The surface this binder covers lies on a bacterial endonuclease, where a short strand runs beside the helices and loops near the end of the chain. The binder is a nanobody, a single antibody domain with three variable loops, CDR1, CDR2 and CDR3, on a supporting framework. All structures and binding effects here are model predictions, and experiments might show something different.

Target sequence: MHSYFVYIVSSRSRNLYTGVTNDLERRISQHKRGLVPGFTKHYRIHRLVYYEEFGDVRAAIEREKQVKHWNRQKRLALIEAQNPTWKDLTEFLFPKFKRTD

Starting nanobody: QVQLVESGGGVVQAGGSLRLSCAASGSISSYGLLAWYRQAPGNVRRLVAAISSRSGSANYEDSVRGRFTISRDNAENTVSLQMNSLKPEDTAIYYCNVMGGPASSSQPGSSWGQGTQVTVSS

In silico complex, binder last:
Amino acid sequence: MHSYFVYIVSSRSRNLYTGVTNDLERRISQHKRGLVPGFTKHYRIHRLVYYEEFGDVRAAIEREKQVKHWNRQKRLALIEAQNPTWKDLTEFLFPKFKRTD
Amino acid sequence: QVQLVESGGGVVQAGGSLRLSCAASGSISSYGLLAWYRQAPGNVRRLVAAISSRSGSANYEDSVRGRFTISRDNAENTVSLQMNSLKPEDTAIYYCNVMGGPASSSQPGSSWGQGTQVTVSS
């Protein structure tokens, strides 16, 4: 079984980027390390605020295109329905990002 | 679409313990992140604890770290929150939530429970 992810990353000032990947942990790690060139690196957009998982790559690509065409307010509503406090979901999903006490 | 039902809330003295349970009508293993939120009167709903359904790794808001433990049972389709050393500040409606599940172009909104009230008396 193959998994595909449509995800939204955010800067602290809520500048948004939508992407698609077959390896969410690796992709978010690349964003956080500044290894994805262009817009997200320049504006430090690396906080994972939303994602969806798909079993079908064509459905994931179609969804990414759909979300990318939405205006900002519609994307904010999508994020806030699931993540009203805008937490970086990375540390909740992946052990290597977990904060230690 | 999974349905979530919380239970285990109630009134407890400060320093006491409660265990919340969330029963799902379907497979929780299909969702990448399982969580408990809470909403105190006059406040926004805030994330309290979350657990990755795949790795079992858990994380917590700072105010509950060391006192609360989230767990899941994929075979029983339940998510639980053990709450120890309760304080009056923990008084809130507690909500179960699942995220990051299978999606389609017409996926419904988030799956939330109805909530269960926790009241901690001093």
């Amino acid at each position: 079984m193959h998994s595909y992810f449509v995800y939204i990353v955010s800067s602290r000032s809520r500048n948004l980027y939508t992407g698609v990947t077959n390896d969410l942990e690796r992709r978010i790690s690349q964003h956080k390390r500044g290894l994805v060139p262009g817009f997200t690196k320049h504006y430090r957009i690396h906080r994972l605020v939303y994602y969806e998982e798909f079993g079908d790559v064509r459905a994931a690509i179609e969804r990414e295109k759909q979300v990318k065409h939405w205006n900002r307010q519609k994307r904010l509503a999508l994020i806030e329905a699931q993540n009203p406090t805008w937490k970086d979901l990375t540390e909740f999903l992946f052990p290597k990002f977990k904060r230690t006490d | 679409q999974v349905q979530l039902v919380e239970s285990g809330g109630g009134v407890v003295q400060a320093g006491g313990s409660l265990r919340l349970s969330c029963a799902a009508s379907g497979s929780i293993s299909s969702y990448g992140l399982l969580a408990w939120y809470r909403q105190a009167p006059g406040n926004v709903r805030r994330l309290v604890a979350a657990i990755s359904s795949r790795s079992g790794s858990a994380n917590y808001e700072d105010s509950v770290r060391g006192r609360f433990t989230i767990s899941r049972d994929n075979a029983e389709n339940t998510v639980s929150l053990q709450m120890n050393s309760l304080k009056p500040e923990d008084t809130a409606i507690y909500y179960c939530n699942v995220m990051g599940g299978p999606a389609s172009s017409s996926q419904p909104g988030s799956s939330w429970g109805q909530g269960t009230q926790v009241t901690v008396s001093s």

Residues are numbered sequentially along each chain, without an antibody numbering scheme. Every substitution is made in the binder and compared with the current lead, which at first is the starting nanobody.

## Round 1

What is the net effect on binding of changing serine 57 to tyrosine?

Prediction: A net gain. The starting nanobody has no reliable bound position, whereas the new CDR2 Tyr57 rests against the target's Phe92, Leu93, Phe94 and Pro95. A broad aromatic ring plausibly gives this hydrophobic patch a partner that serine cannot supply. The variant becomes the current lead.

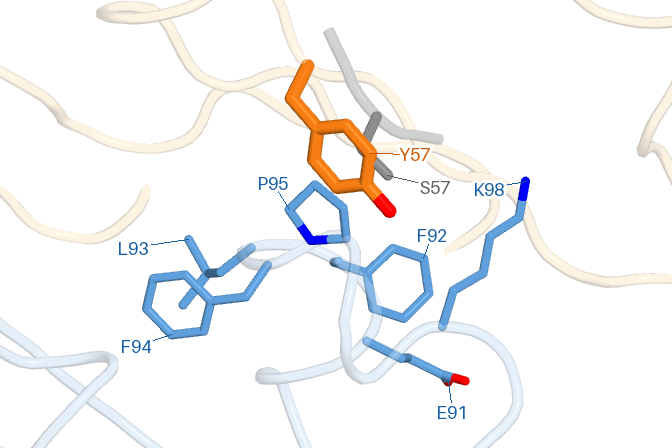
Serine 57 to tyrosine beside the target's Phe92, Leu93, Phe94 and Pro95, with the old side chain grey, the new one orange and target residues blue. In every panel, a dashed line is a polar contact in that particular model; the discussion ignores those that don't recur across predictions.

## Round 2

Does proline 108 to glutamine favour binding or disfavour it?

Prediction: Neither, it seems. In CDR3, Pro108 lies against the target's Ala77 and Leu78, while glutamine only grazes Leu78. New hydrogen bonds, from binder Tyr57 to the target's Glu91 backbone and between the backbones of binder Gly101 and target Glu53, may offset the lost packing. Proline stays.

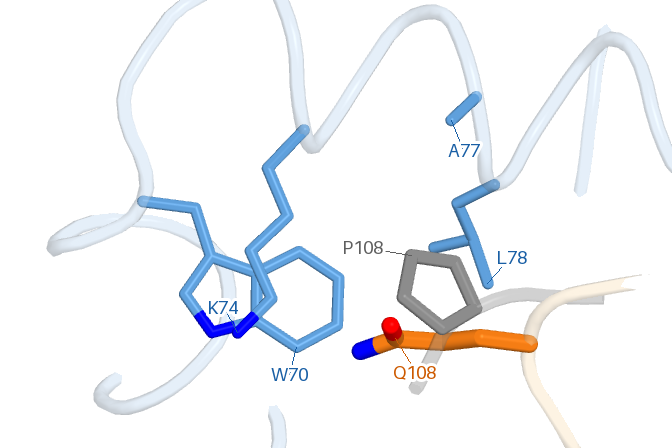
Proline 108 to glutamine near the target's Ala77 and Leu78.

## Round 3

If tyrosine 57 were changed to valine, would binding suffer?

Prediction: Yes, it would. With the ring gone from the target's Phe92 to Pro95 stretch, the binder no longer docks convincingly. Valine is hydrophobic but short, which suggests that reach matters here at this stage. Tyrosine is kept.

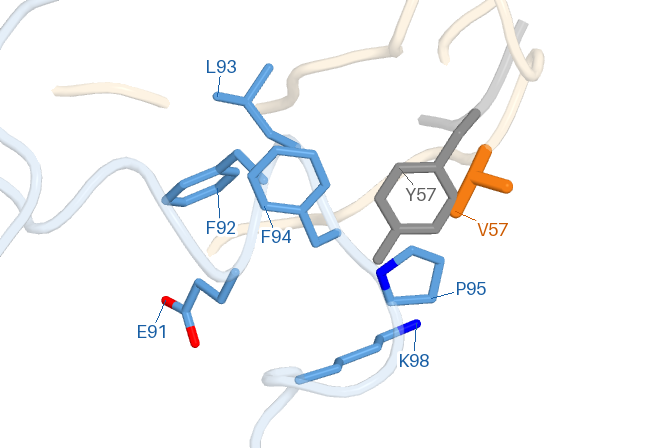
Tyrosine 57 to valine, with the target's Glu91 to Pro95 and Lys98.

## Round 4

Where does a variant with tyrosine 57 to asparagine and glycine 100 to asparagine stand relative to the current lead?

Prediction: Far behind it. No dependable pose remains. In the lead, Tyr57 covers the hydrophobic patch, and CDR3 Gly100 makes backbone-to-backbone hydrogen bonds with the target's Tyr51 and Glu53. Losing the ring, crowding that close backbone pairing, or both could be responsible. Neither substitution is kept.

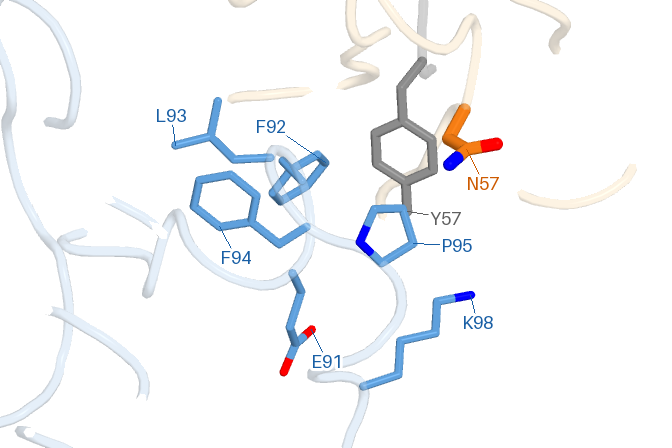
Tyrosine 57 to asparagine, with the target's Glu91 to Pro95 and Lys98.

## Round 5

Is proline 102 to arginine, together with alanine 103 to glycine, favourable or unfavourable for binding?

Prediction: Favourable. In CDR3, Pro102 only brushes the target's Glu53, whereas arginine packs against it, bringing positive charge near an acid. Position 103 trades light contact with the target's Tyr50, Glu52, Arg63 and Leu78 for light contact with Glu53 and Phe54. Charge and a more flexible loop may each help, but their shares cannot be separated. Both substitutions carry forward.

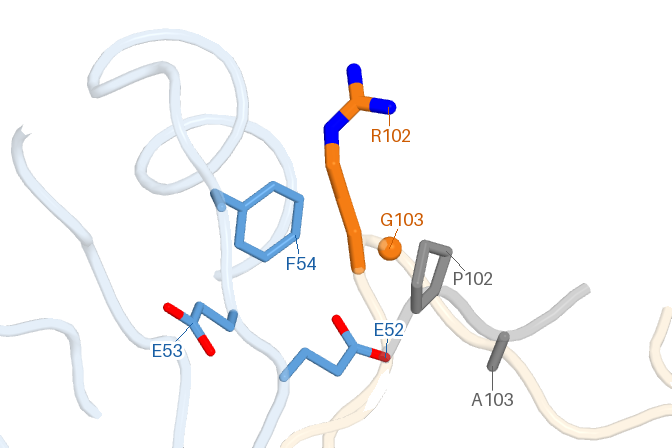
Proline 102 to arginine and alanine 103 to glycine by the target's Glu52, Glu53 and Phe54, with the old binder overlaid on the new pose.

## Round 6

How would isoleucine 28 to leucine change the interaction with the target?

Prediction: It would strengthen it. Neither side chain at this CDR1 position keeps contact with the target. Elsewhere, binder Leu47 leaves the target's Lys87, and binder Tyr57 and Asn59 leave Lys98, so the contacts do not explain the gain. Leu28 joins the current lead.

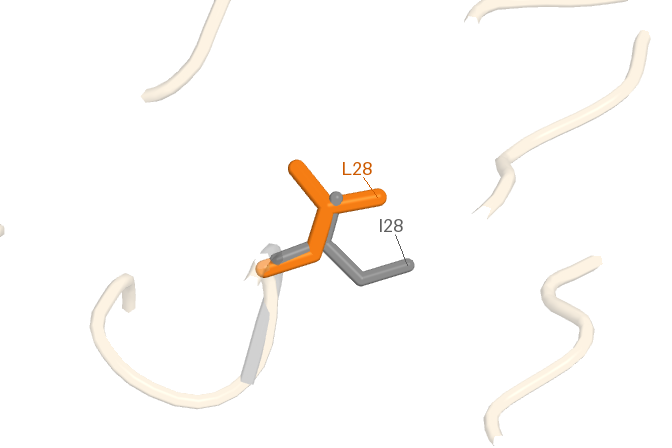
Isoleucine 28 to leucine, with no target residue near enough to draw.

## Round 7

What is the net effect on binding of changing leucine 33 to serine?

Prediction: A large net loss. Leu33 in CDR1 nestles against the target's Phe92 and Leu93. Serine instead forms a hydrogen bond with the target's Tyr51, the pose shifts, and binder Tyr57 loses its hold on Glu91 and Phe92. The polar bond appears a poor exchange for well-fitted hydrophobic packing. Leucine stays.

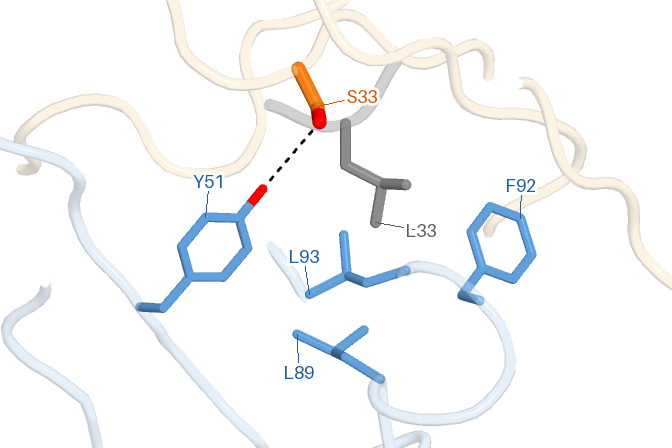
Leucine 33 to serine among the target's Tyr51, Leu89, Phe92 and Leu93.

## Round 8

Do valine 98 to serine, methionine 99 to leucine, glycine 100 to aspartate and serine 110 to isoleucine together favour binding or disfavour it?

Prediction: They disfavour it. All lie in CDR3. Position 98 loses a backbone hydrogen bond with the target's Gln82, position 99 keeps Leu89 but lets go of Gln82, and position 110 loses its faint contact. Asp100 packs and hydrogen-bonds with the target's Tyr51 but puts negative charge near Glu53, whose backbone bonds to binder Gly101 and Gly103 disappear. Repulsion is a plausible contributor, though it is not isolated. The set is dropped.

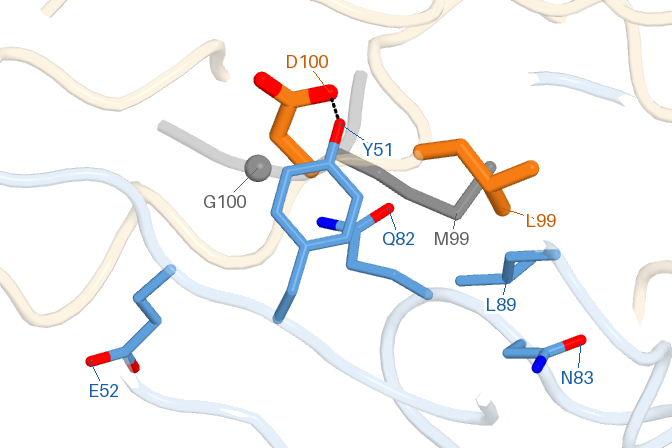
Methionine 99 to leucine and glycine 100 to aspartate near the target's Tyr51, Glu52, Gln82 and Leu89.

## Round 9

If serine 55 were changed to asparagine, would binding suffer?

Prediction: Yes, it would suffer. Ser55 in CDR2 skims the target's Leu93, and asparagine adds only a glancing touch on Pro95. Binder Leu47 regains the target's Lys87, but Tyr57 loses its hydrogen bond to the Glu91 backbone, perhaps because the amide unsettles the loop. Serine remains.

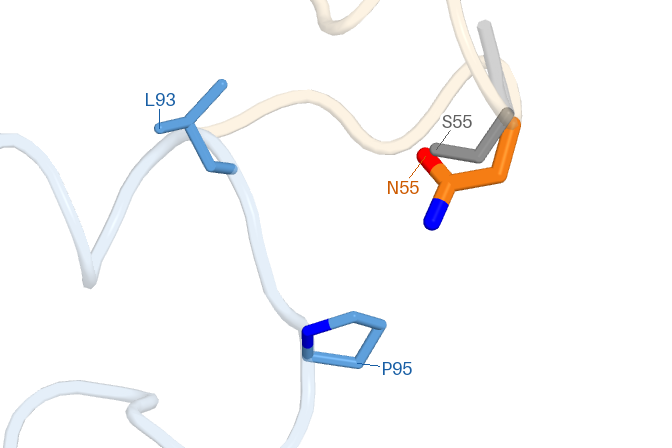
Serine 55 to asparagine beside the target's Leu93 and Pro95.

## Round 10

Where does a variant with glycine 32 to tyrosine and valine 98 to arginine stand relative to the current lead?

Prediction: Far behind it. In CDR1, Gly32 lightly touches the target's Tyr51 and Leu93, and tyrosine retains only Tyr51. Arg98 loses valine's backbone hydrogen bond with the target's Gln82. Binder Tyr31 finds the target's Phe5 and Phe94, but Tyr57 loses its bond to Glu91. Either bulky newcomer might disturb the fit, and neither is kept.

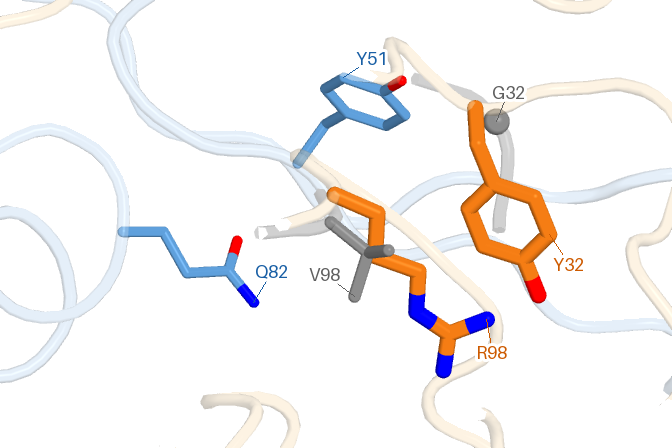
Glycine 32 to tyrosine and valine 98 to arginine near the target's Tyr51 and Gln82.

## Round 11

Is leucine 33 to tryptophan favourable or unfavourable for binding?

Prediction: Strongly unfavourable. Tryptophan still meets the target's Leu93 and hydrogen-bonds to Tyr51, but gives up Phe92. As with serine, binder Tyr57 loses the target's Glu91 and Phe92, and binder Met99 loses Gln82. Since smaller and larger residues both fare badly, this spot seems to suit leucine's size and shape. Leucine is retained.

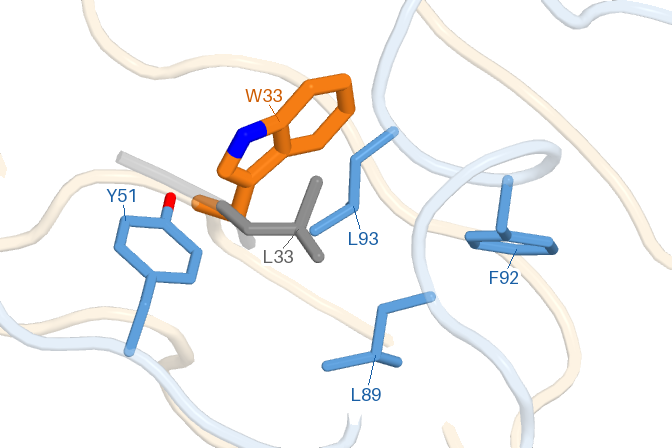
Leucine 33 to tryptophan among the target's Tyr51, Leu89, Phe92 and Leu93.

## Round 12

How would serine 52 to asparagine change the interaction with the target?

Prediction: It would strengthen it. Ser52 in CDR2 hardly reaches the target's Phe92 and Leu93. The longer asparagine packs against Leu93 and hydrogen-bonds to its backbone, which probably outweighs the backbone bond lost between binder Gly103 and target Glu53. Even a hydrophobic patch offers polar backbone atoms. Asn52 carries forward.

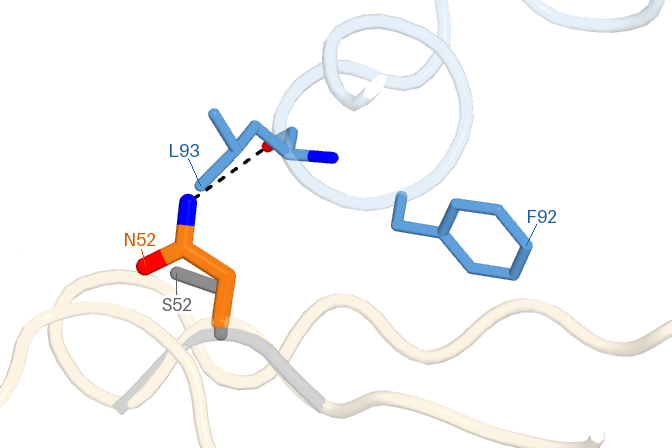
Serine 52 to asparagine beside the target's Phe92 and Leu93.

## Round 13

What is the net effect on binding of combining glycine 32 to alanine, leucine 33 to isoleucine, asparagine 52 to threonine and asparagine 59 to valine?

Prediction: A large net loss. The binder has no convincing pose. In the lead, Gly32, Leu33 and Asn52 all meet the target's Leu93, while Asn59 packs against Phe92 and hydrogen-bonds to the Glu91 backbone. Modest changes to several residues facing one patch may add up, but no single cause can be picked out. The lead is unchanged.

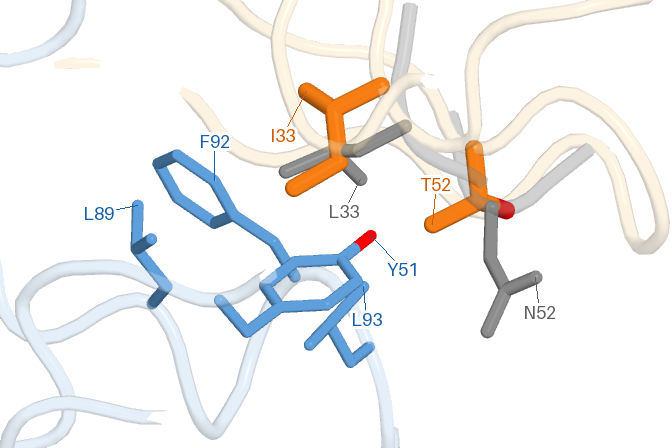
Leucine 33 to isoleucine and asparagine 52 to threonine near the target's Tyr51, Leu89, Phe92 and Leu93.

## Round 14

Do serine 30 to asparagine and serine 104 to glycine together favour binding or disfavour it?

Prediction: Neither, it seems. Position 30 in CDR1 stays clear of the target, while Gly104 in CDR3 begins to graze the target's Glu52, Phe54 and Arg63. Binder Arg102 gains a salt bridge with the target's Glu53, and binder Asp62 loses one with Arg99. Such exchanges may roughly cancel. The pair is not adopted.

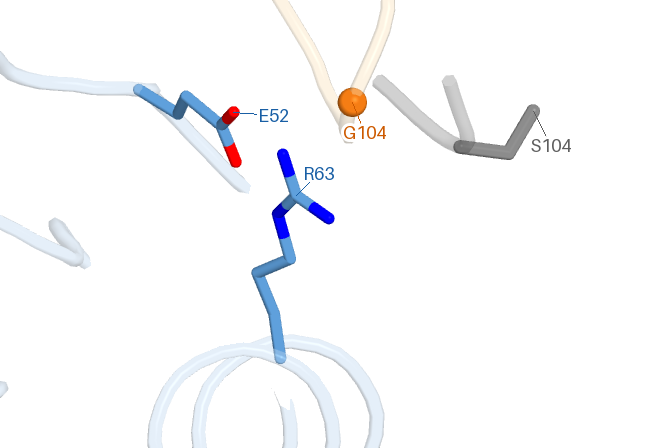
Serine 104 to glycine near the target's Glu52 and Arg63, with the old binder overlaid on the new pose.

## Round 15

If alanine 50 to valine, serine 55 to threonine, serine 104 to glycine and glutamine 107 to serine were made together, would binding suffer?

Prediction: No, it would actually improve. In CDR2, Val50 meets the target's Phe92 as alanine does, with more hydrophobic bulk, and Thr55 drifts out of contact. In CDR3, Gly104 now brushes the target's Phe54, and Ser107 brushes Arg63 and Leu78. Binder Leu33 gains the target's Leu89, and framework Tyr37 gains Pro84 and Thr85, although Asn52 releases Leu93 and binder Arg54 loses its salt bridge with Glu53. Broader packing may explain the gain, which belongs to the set as a whole. This becomes the current lead.

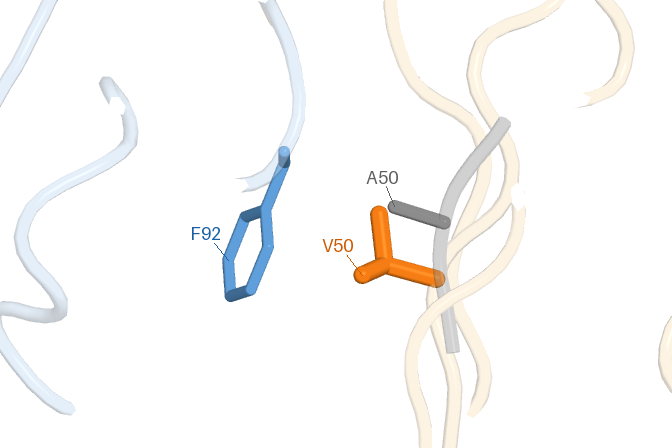
Alanine 50 to valine beside the target's Phe92.

## Round 16

Where does the arginine 102 to tyrosine variant stand relative to the current lead in binding?

Prediction: Behind it. Arg102 forms a salt bridge with the target's Glu53, which uncharged tyrosine scarcely touches. Binder Arg54 picks up a bridge to Glu53, but binder Met99 loses the target's Gln82 and Asn83. Positive charge at 102 appears useful, so arginine stays.

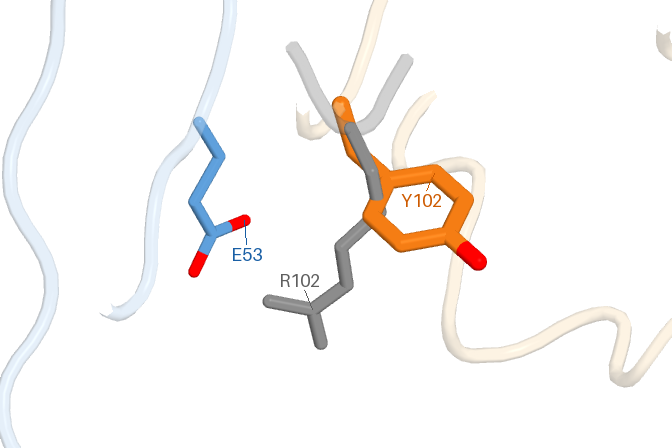
Arginine 102 to tyrosine beside the target's Glu53.

## Round 17

Is serine 107 to glycine favourable or unfavourable for binding?

Prediction: Neither; it looks neutral. Serine lightly touches the target's Arg63 and Leu78, and glycine just as lightly touches Tyr50, Glu52 and Arg63. Binder Pro108 gains contact with the target's Glu52 and Gln82, without clear benefit. Little seems to depend on this side chain, and serine remains.

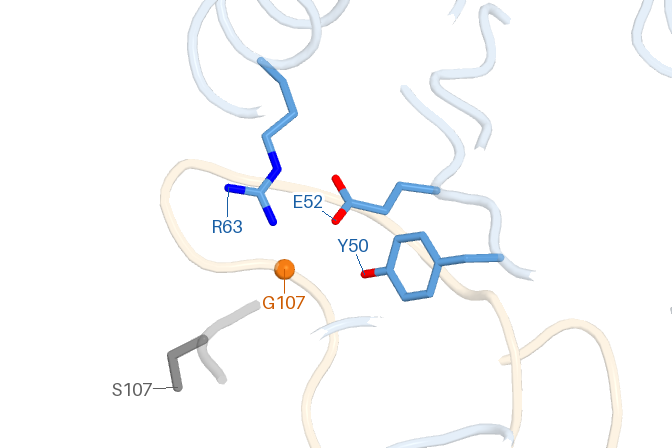
Serine 107 to glycine near the target's Tyr50, Glu52 and Arg63, with the old binder overlaid on the new pose.

## Round 18

How would tyrosine 57 to asparagine change the interaction with the target?

Prediction: It likely would not change it. By now Tyr57 packs only against the target's Pro95. Asparagine gives that up and grazes Lys98, while binder Asn52 gains a hydrogen bond to the Phe92 backbone. The ring that matters early seems dispensable once other contacts hold the pose. The lead keeps tyrosine.

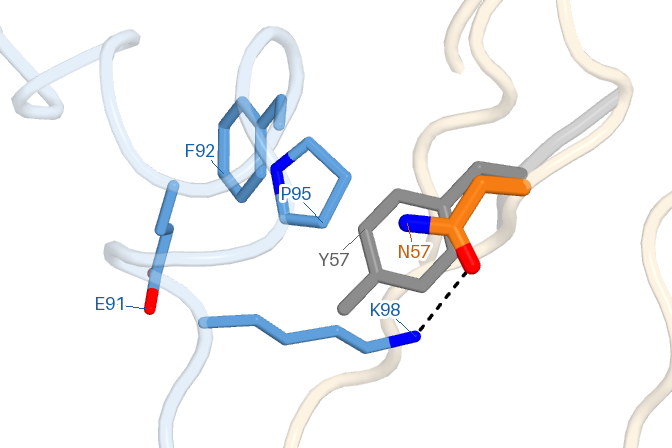
Tyrosine 57 to asparagine near the target's Glu91, Phe92, Pro95 and Lys98.

## What the target asks of a binder

The best design overall comes from round 15. It carries Leu28, Val50, Asn52, Thr55, Tyr57, Arg102, Gly103, Gly104 and Ser107, has a confidently modelled interface, and is predicted to bind far better than the start.

Final nanobody: QVQLVESGGGVVQAGGSLRLSCAASGSLSSYGLLAWYRQAPGNVRRLVAVINSRTGYANYEDSVRGRFTISRDNAENTVSLQMNSLKPEDTAIYYCNVMGGRGGSSSPGSSWGQGTQVTVSS

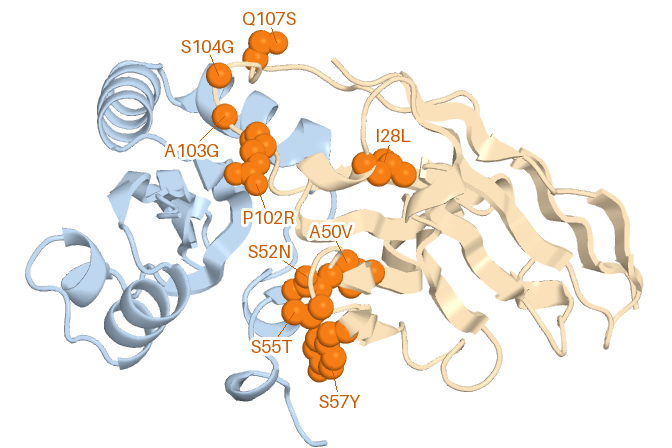
The whole final complex, with the target pale blue, the binder pale orange and side chains that differ from the start as orange spheres.

The predictions favour fitted hydrophobic cover for the target's Leu89, Phe92 and Leu93. Binder Leu33 is central, with Leu47, Val50 and Asn59 also against Phe92 and Met99 against Leu89. An aromatic residue at 57 helps establish the pose but matters less later. Framework Tyr37 and Trp112 lay their rings against the target's Pro84.

Along the target's strand, the predictions favour arginine at binder position 102 opposite Glu53, flanked by glycines whose backbones pair with that same residue. Binder Tyr37, Asn97 and Gly100 add hydrogen bonds around the target's Ala81 and Gln82.

They disfavour a much smaller or larger residue at 33, asparagine at 55 and loss of the charge at 102. Bulk at 32 or 98 and asparagine or aspartate at 100 also look risky, though these appear only in combinations.